# Minibinder edits against a Cicadellidae CULT domain-containing protein

Target, a CULT domain-containing protein from Cicadellidae (possibly one domain of it): MCLPINNWNLQFTVLLSIIIITTKLSSEKTPTDYILCRQCGTDVASADSLANLHSPAAVSKTNESLFGLDEVYVQSLINPLHIKFNVVTVLESTCVTSARFWVSDHSWFPGYAWKPCTCSRCRQQLGWAFEPLVSADSLKIRASNKGFYTLILDNIISELVSDQLLIVPQTVTVR

Starting binder: DILLEILRRMLSEVDDRIEYEIDATKFYMLEYNSSRRKASEEERRRYDRAAARLIREGLERIEPLMEIRPRLVIMIEILE

Predicted starting complex, target first:
Amino acid sequence: MCLPINNWNLQFTVLLSIIIITTKLSSEKTPTDYILCRQCGTDVASADSLANLHSPAAVSKTNESLFGLDEVYVQSLINPLHIKFNVVTVLESTCVTSARFWVSDHSWFPGYAWKPCTCSRCRQQLGWAFEPLVSADSLKIRASNKGFYTLILDNIISELVSDQLLIVPQTVTVR
Amino acid sequence: DILLEILRRMLSEVDDRIEYEIDATKFYMLEYNSSRRKASEEERRRYDRAAARLIREGLERIEPLMEIRPRLVIMIEILE
């Protein structure tokens, strides 16, 4: 009585290895962090929406570990009033625009027009919506799928970090 | 009438440009008001000077539009 050990054991070993790899990969997924309004705690964007979109106008850039991710670009941008904003870029946001016209003057991102974008709940300015000039008509109140948003880092907070502050008194700087 | 249509389009473009310049100024004033509260006294003076320049520059872009607008209105009224 002789069993074909090589073929049966190889198929079983391959199947078991695939199951172990897929379950291990699935069980090691980091929970999605959320970006919140620092003033009122309303959801502003998923961390999955973060994208590293570079502005040629940035006066400095840093790579930071933020929102459960490594290598998030933080860009320093200066407006015509000489006010400096440290921003991150996201593809989607719940922030609200209310103005009729997209502005093309002094855009930090060439080829894009912009509007201020405010918290949907408390109206704190969270950043700006950017829309390609060719599609930035007055009917749009949000950036399209070809647009994006900048969020002012000082006006947002990580949901995961915020939850840690509620549990234990901390003097740690929040980002 | 082709002339009347052209004049109405020009008036609409003038009005849109004026509103655009006003909105752009308002957007910078929102950023200014948001940031001024946390600024030092020296920073506030810098921001105030820059805001005055932006307002003046916006008014300079609006002024020729405000001169043309009433003439367009009169011409349209004559042809209607």

All structures and binding effects here are computed predictions that only experiments could confirm.

## Candidate 1: D16E + Y28R

In the starting binder, the first baseline, Asp16 forms a salt bridge with target Arg100 and touches Phe101, while binder Tyr28 rests against target Pro80 and Trp114. With both edits, the modelled interaction gets much weaker. No reliable pose emerges, but a charged arginine plausibly suits the proline and tryptophan rings poorly.

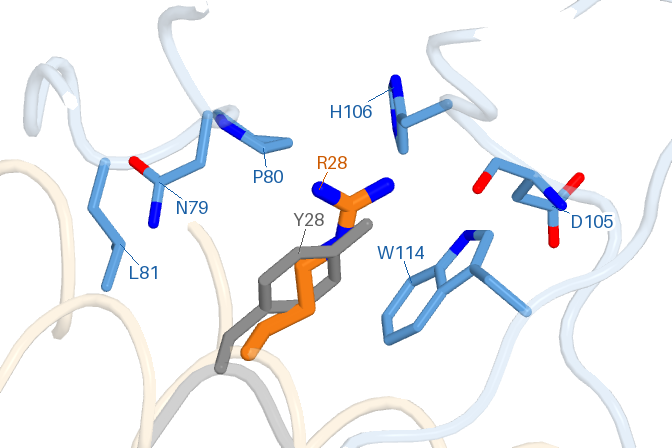
Y28R overlaid on the baseline pose near target Pro80 and Trp114, with the old side chain gray, the new one orange and target residues blue. Throughout, dashed lines are the polar contacts of just the one model drawn; the text counts only contacts that most of the models share.

## Candidate 2: Y20F + D23R

Binder Tyr20 lies against target Phe101 and Val103 and hydrogen-bonds to Asp105 and the Ser104 backbone. Binder Asp23 only grazes target Arg100 and Phe101. The pair is predicted to weaken binding greatly, leaving the binder's placement uncertain. Phenylalanine lacks tyrosine's hydrogen-bonding hydroxyl, and the new arginine may repel target Arg100, so either edit could be responsible.

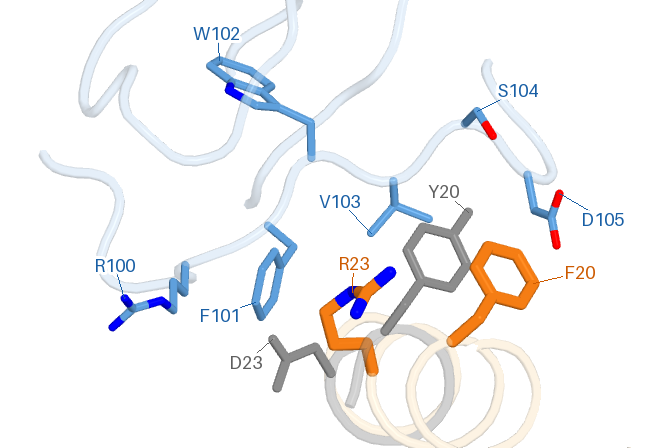
Y20F and D23R beside the target stretch from Arg100 to Asp105.

## Candidate 3: A24P + E31S

Binder Ala24 touches target Val103. Binder Glu31 hydrogen-bonds to target Asn79 and Trp128 and leans on Phe85 and Trp128. The modelled interaction becomes far weaker, with no trustworthy pose. Proline probably disrupts the binder's first helix, and serine may be too short to reach the glutamate's partners.

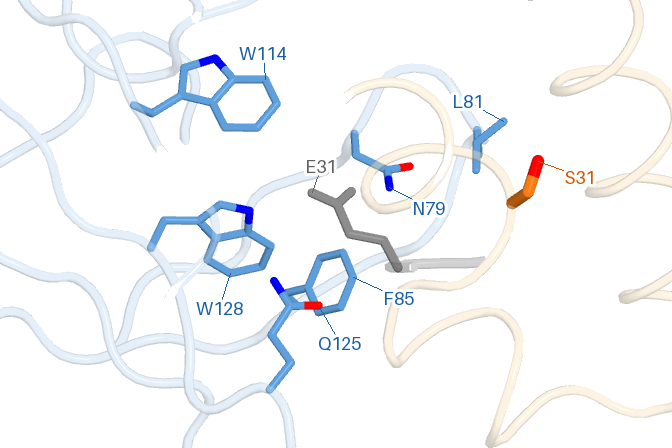
E31S overlaid on the baseline pose near target Asn79, Phe85 and Trp128.

## Candidate 4: E31D + A51L

These edits shorten binder Glu31, which meets target Asn79, Phe85 and Trp128, and enlarge Ala51 on the binder's second helix, which scarcely reaches target Leu81. The modelled interaction gets stronger, and this candidate becomes the baseline.

Binder Asp31 keeps target Asn79 and Phe85 as partners and trades the Trp128 hydrogen bond for one to Gln125, which also bonds to binder Ser34. Binder Leu51 settles against target Leu81 as binder Tyr32 eases away, and binder Phe27 gains contact with target Lys115. Better nonpolar coverage, the rearranged hydrogen bonds or both could explain the gain.

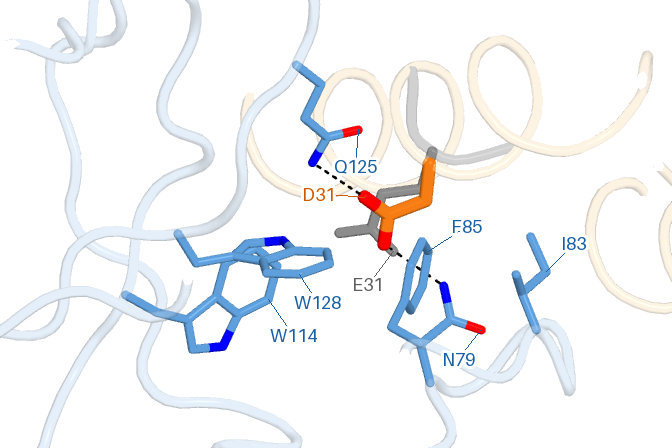
E31D among target Asn79, Phe85, Gln125 and Trp128.

## Candidate 5: D16E + Y47N

Binder Asp16 pairs with target Arg100 and touches Phe101, while binder Tyr47 covers target His82 and Ile83. These edits are predicted to weaken binding. Binder Glu16 keeps the same partners, but Asn47 reaches only target Ile83, and binder Ala24 loses target Val103. Removing the broad aromatic ring seems the likelier cause, though it is not tested alone.

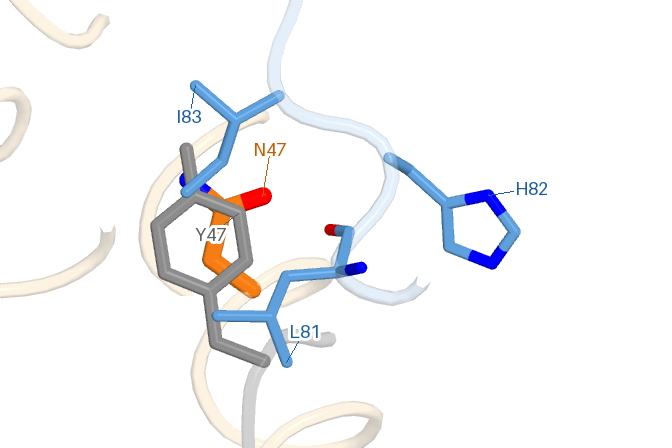
Y47N beside target Leu81, His82 and Ile83.

## Candidate 6: F27L + Y32F

Binder Phe27 nestles among target Ala99, Val103, Trp114, Lys115 and Pro116, whereas binder Tyr32 just brushes target Leu81 and Ile83. The result is a much weaker modelled interaction. Binder Leu27 loses target Val103 and Lys115, and binder Ser34 no longer bonds to target Gln125, although binder Phe32 now meets target Leu81. Leucine probably fills the space around position 27 less well than a flat ring.

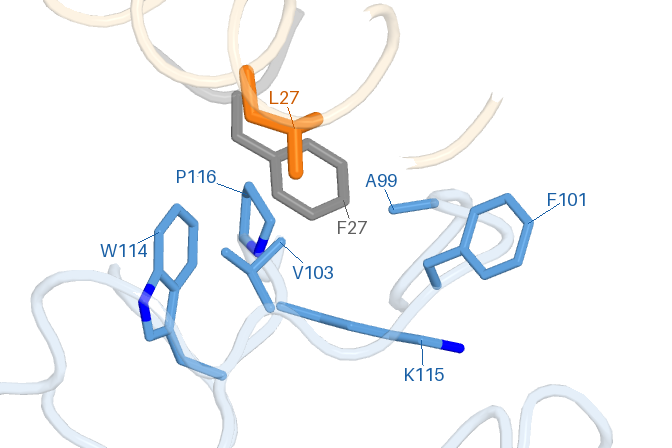
F27L among target Ala99, Val103, Trp114, Lys115 and Pro116.

## Candidate 7: F27R + L51I

Binder Phe27 occupies the largely nonpolar patch around target Trp114, and binder Leu51 touches target Leu81. Predicted binding weakens sharply, and the complex has no dependable pose. Burying arginine's charge in that patch is a likely cost, while the effect of isoleucine cannot be separated out.

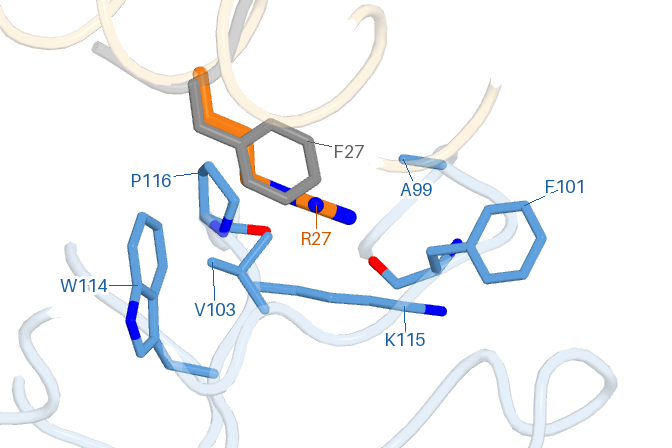
F27R overlaid on the baseline pose near target Val103, Trp114 and Pro116.

## Candidate 8: E19R + S35D

Binder Glu19 forms a salt bridge with target Arg100 and lies along Phe101, and binder Ser35 touches target Ile83. The modelled interaction gets far weaker. Binder Arg19 retains only target Phe101, binder Asp35 stays on target Ile83, and binder Ser34 loses its hydrogen bond to target Gln125. The charge reversal probably turns attraction into repulsion, and an acid beside isoleucine may add to the cost.

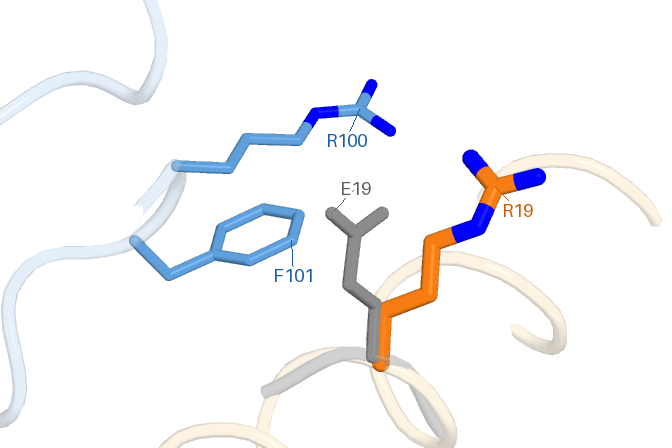
E19R beside target Arg100 and Phe101.

## Candidate 9: Y20R + Y28F

Binder Tyr20 engages target Phe101, Val103, Ser104 and Asp105, while binder Tyr28 contacts target Pro80, Leu81 and Trp114. Together the edits are predicted to weaken binding. Binder Arg20 keeps only target Phe101, whereas binder Phe28 retains its partners and adds target His106. Binder Ala24, Phe27 and Asp31 also shed contacts. Losing the ring and hydrogen bonds at position 20 is the most plausible explanation.

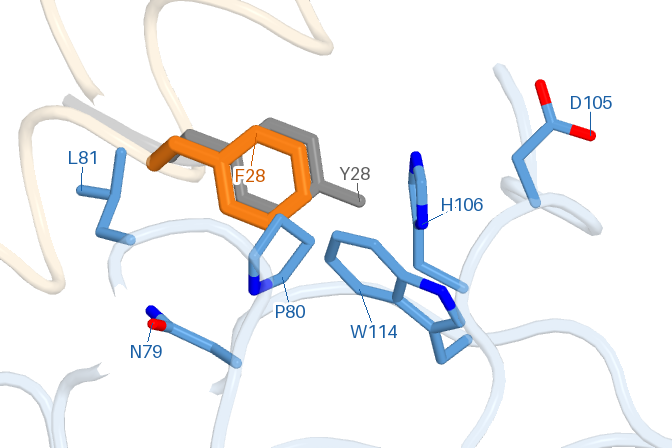
Y28F near target Pro80, Leu81, His106 and Trp114.

## Candidate 10: D23I + S35N

Binder Asp23 sits at the fringe of target Ala99, Arg100 and Phe101, and binder Ser35 touches target Ile83. This pair is predicted to strengthen binding and joins the baseline.

Binder Ile23 now lies against target Phe101. Binder Asn35 keeps target Ile83, adds Phe85 and takes over the Gln125 hydrogen bond from binder Ser34. These gains apparently outweigh the contacts lost between binder Tyr28 and target Leu81 and between binder Asp31 and target Trp128, but neither edit can be credited alone.

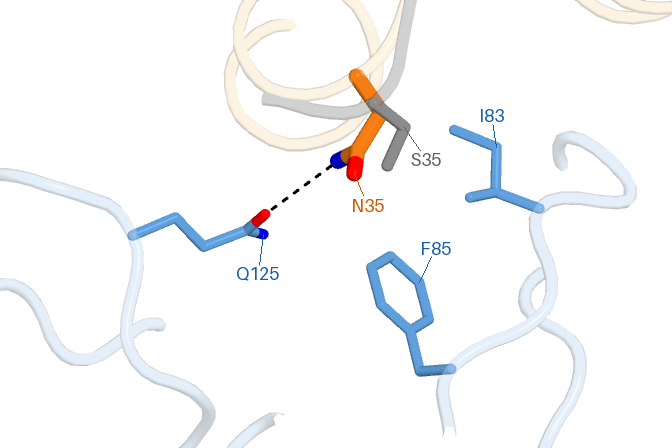
S35N beside target Ile83, Phe85 and Gln125.

## Candidate 11: Y28M + D31E

Binder Tyr28 rests on target Pro80 and Trp114, and binder Asp31 hydrogen-bonds to target Asn79 and Gln125 while touching Phe85. The modelled interaction gets weaker. Binder Met28 keeps the same neighbours, and Glu31 exchanges target Gln125 and Phe85 for Trp128. A flexible methionine may fit less snugly than a ring, or the shorter acid may suit its site better.

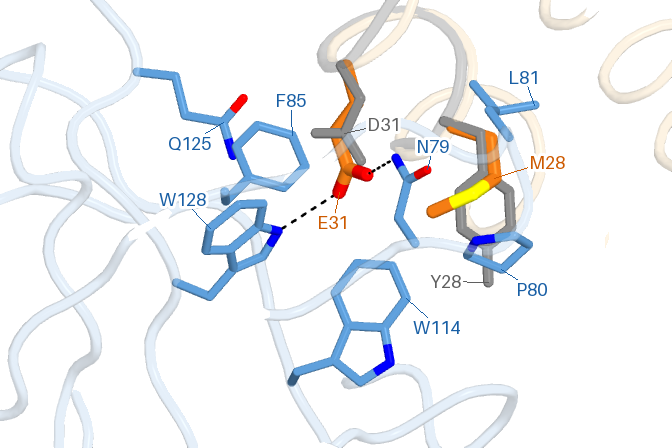
D31E and Y28M near target Asn79, Pro80, Trp114, Gln125 and Trp128.

## Candidate 12: I23M + Y47R

Binder Ile23 contacts target Phe101, and binder Tyr47 spans target His82 and Ile83. A large loss of predicted binding follows. Binder Met23 adds target Ala99, but binder Arg47 loses target His82, and binder Phe27, Ser34 and Asn35 give up contacts too. As in candidate 5, the missing ring at position 47 is a reasonable suspect.

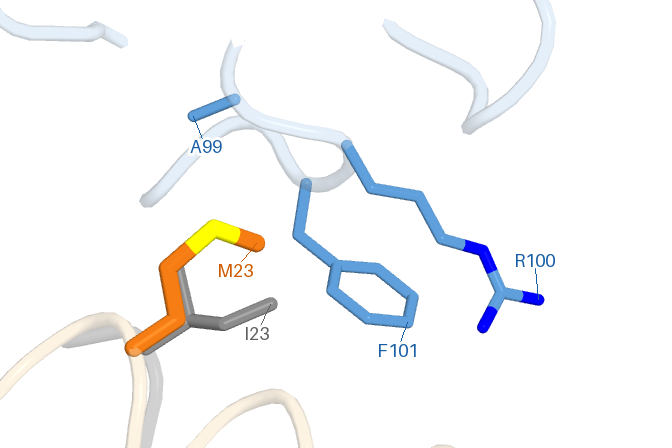
I23M beside target Ala99, Arg100 and Phe101.

## Candidate 13: D16Y + Y28N

The edits replace binder Asp16, the salt-bridge partner of target Arg100, and binder Tyr28, which lies on target Pro80 and Trp114. The modelled interaction gets much weaker. The pose is too uncertain to read, but tyrosine cannot form that salt bridge and asparagine offers little nonpolar surface, so both may contribute.

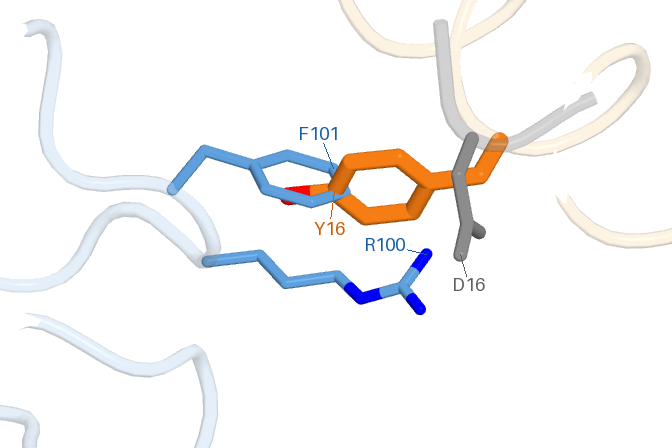
D16Y overlaid on the baseline pose near target Arg100 and Phe101.

## Candidate 14: A50V + L51E

Binder Ala50 and Leu51 both sit against target Leu81. Changing them is predicted to weaken binding severely. Binder Val50 maintains the contact, but Glu51 hardly makes it, and the hydrogen bond to target Gln125 shifts from binder Asn35 back to Ser34. A carboxylate is probably a poor substitute for nonpolar cover over leucine.

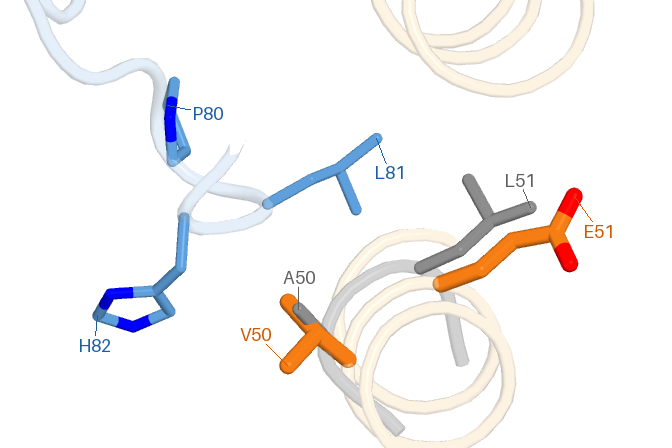
A50V and L51E near target Pro80, Leu81 and His82.

## Candidate 15: Y28F + R46I

Binder Tyr28 touches target Pro80 and Trp114, and binder Arg46 lies against target His82. The modelled interaction gets stronger, so both edits are kept.

Binder Phe28 adds target His106, and binder Ile46 stays on target His82. Binder Tyr20 gains hydrogen bonds to target Ser104 and the Asp105 backbone, while binder Ile23 reaches target Ala99. Dropping the hydroxyl may let the ring settle better, though isoleucine could equally contribute. The result also suggests that Y20R drives the loss in candidate 9.

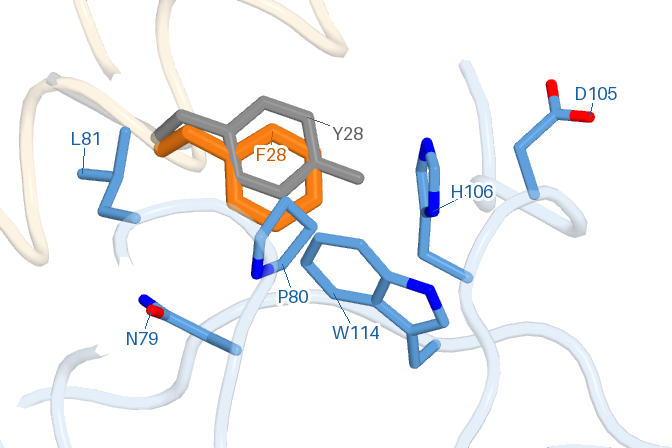
Y28F among target Pro80, His106 and Trp114.

## Final design: D23I + Y28F + E31D + S35N + R46I + A51L

Candidate 15 is the best overall, with a confidently modelled interface and far stronger predicted binding than the starting binder.

Final sequence: DILLEILRRMLSEVDDRIEYEIIATKFFMLDYNSNRRKASEEERRIYDRALARLIREGLERIEPLMEIRPRLVIMIEILE

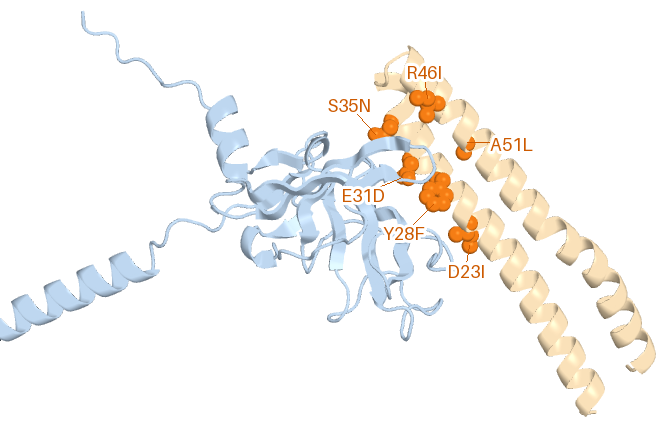
The whole final complex, with the target pale blue, the binder pale orange and side chains that differ from the start as orange spheres.

## What the predictions favor

Because every edit comes paired with another, preferences at single positions are inferences. On the binder's first helix, the predictions favor acids at 16 and 19 facing target Arg100, and tyrosine at 20, whose ring meets target Phe101 and Val103 while its hydroxyl can bond to Ser104 and Asp105. They favor a nonpolar residue such as isoleucine at 23, alanine at 24, and phenylalanines at 27 and 28 around target Trp114. Short polar side chains, binder Asp31 and Asn35, suit the site formed by target Asn79, Phe85 and Gln125.

On the second helix, they favor binder Ile46 and Tyr47 over target His82 and Ile83, with nonpolar binder Ala50, Leu51 and Leu54 around target Leu81.

The edits to avoid are those that accompany weaker predicted binding: arginine near target Arg100, charges on the nonpolar patches, proline within the first helix, loss of the hydroxyl at binder position 20, and loss of the aromatic rings at 20, 27, 28 or 47.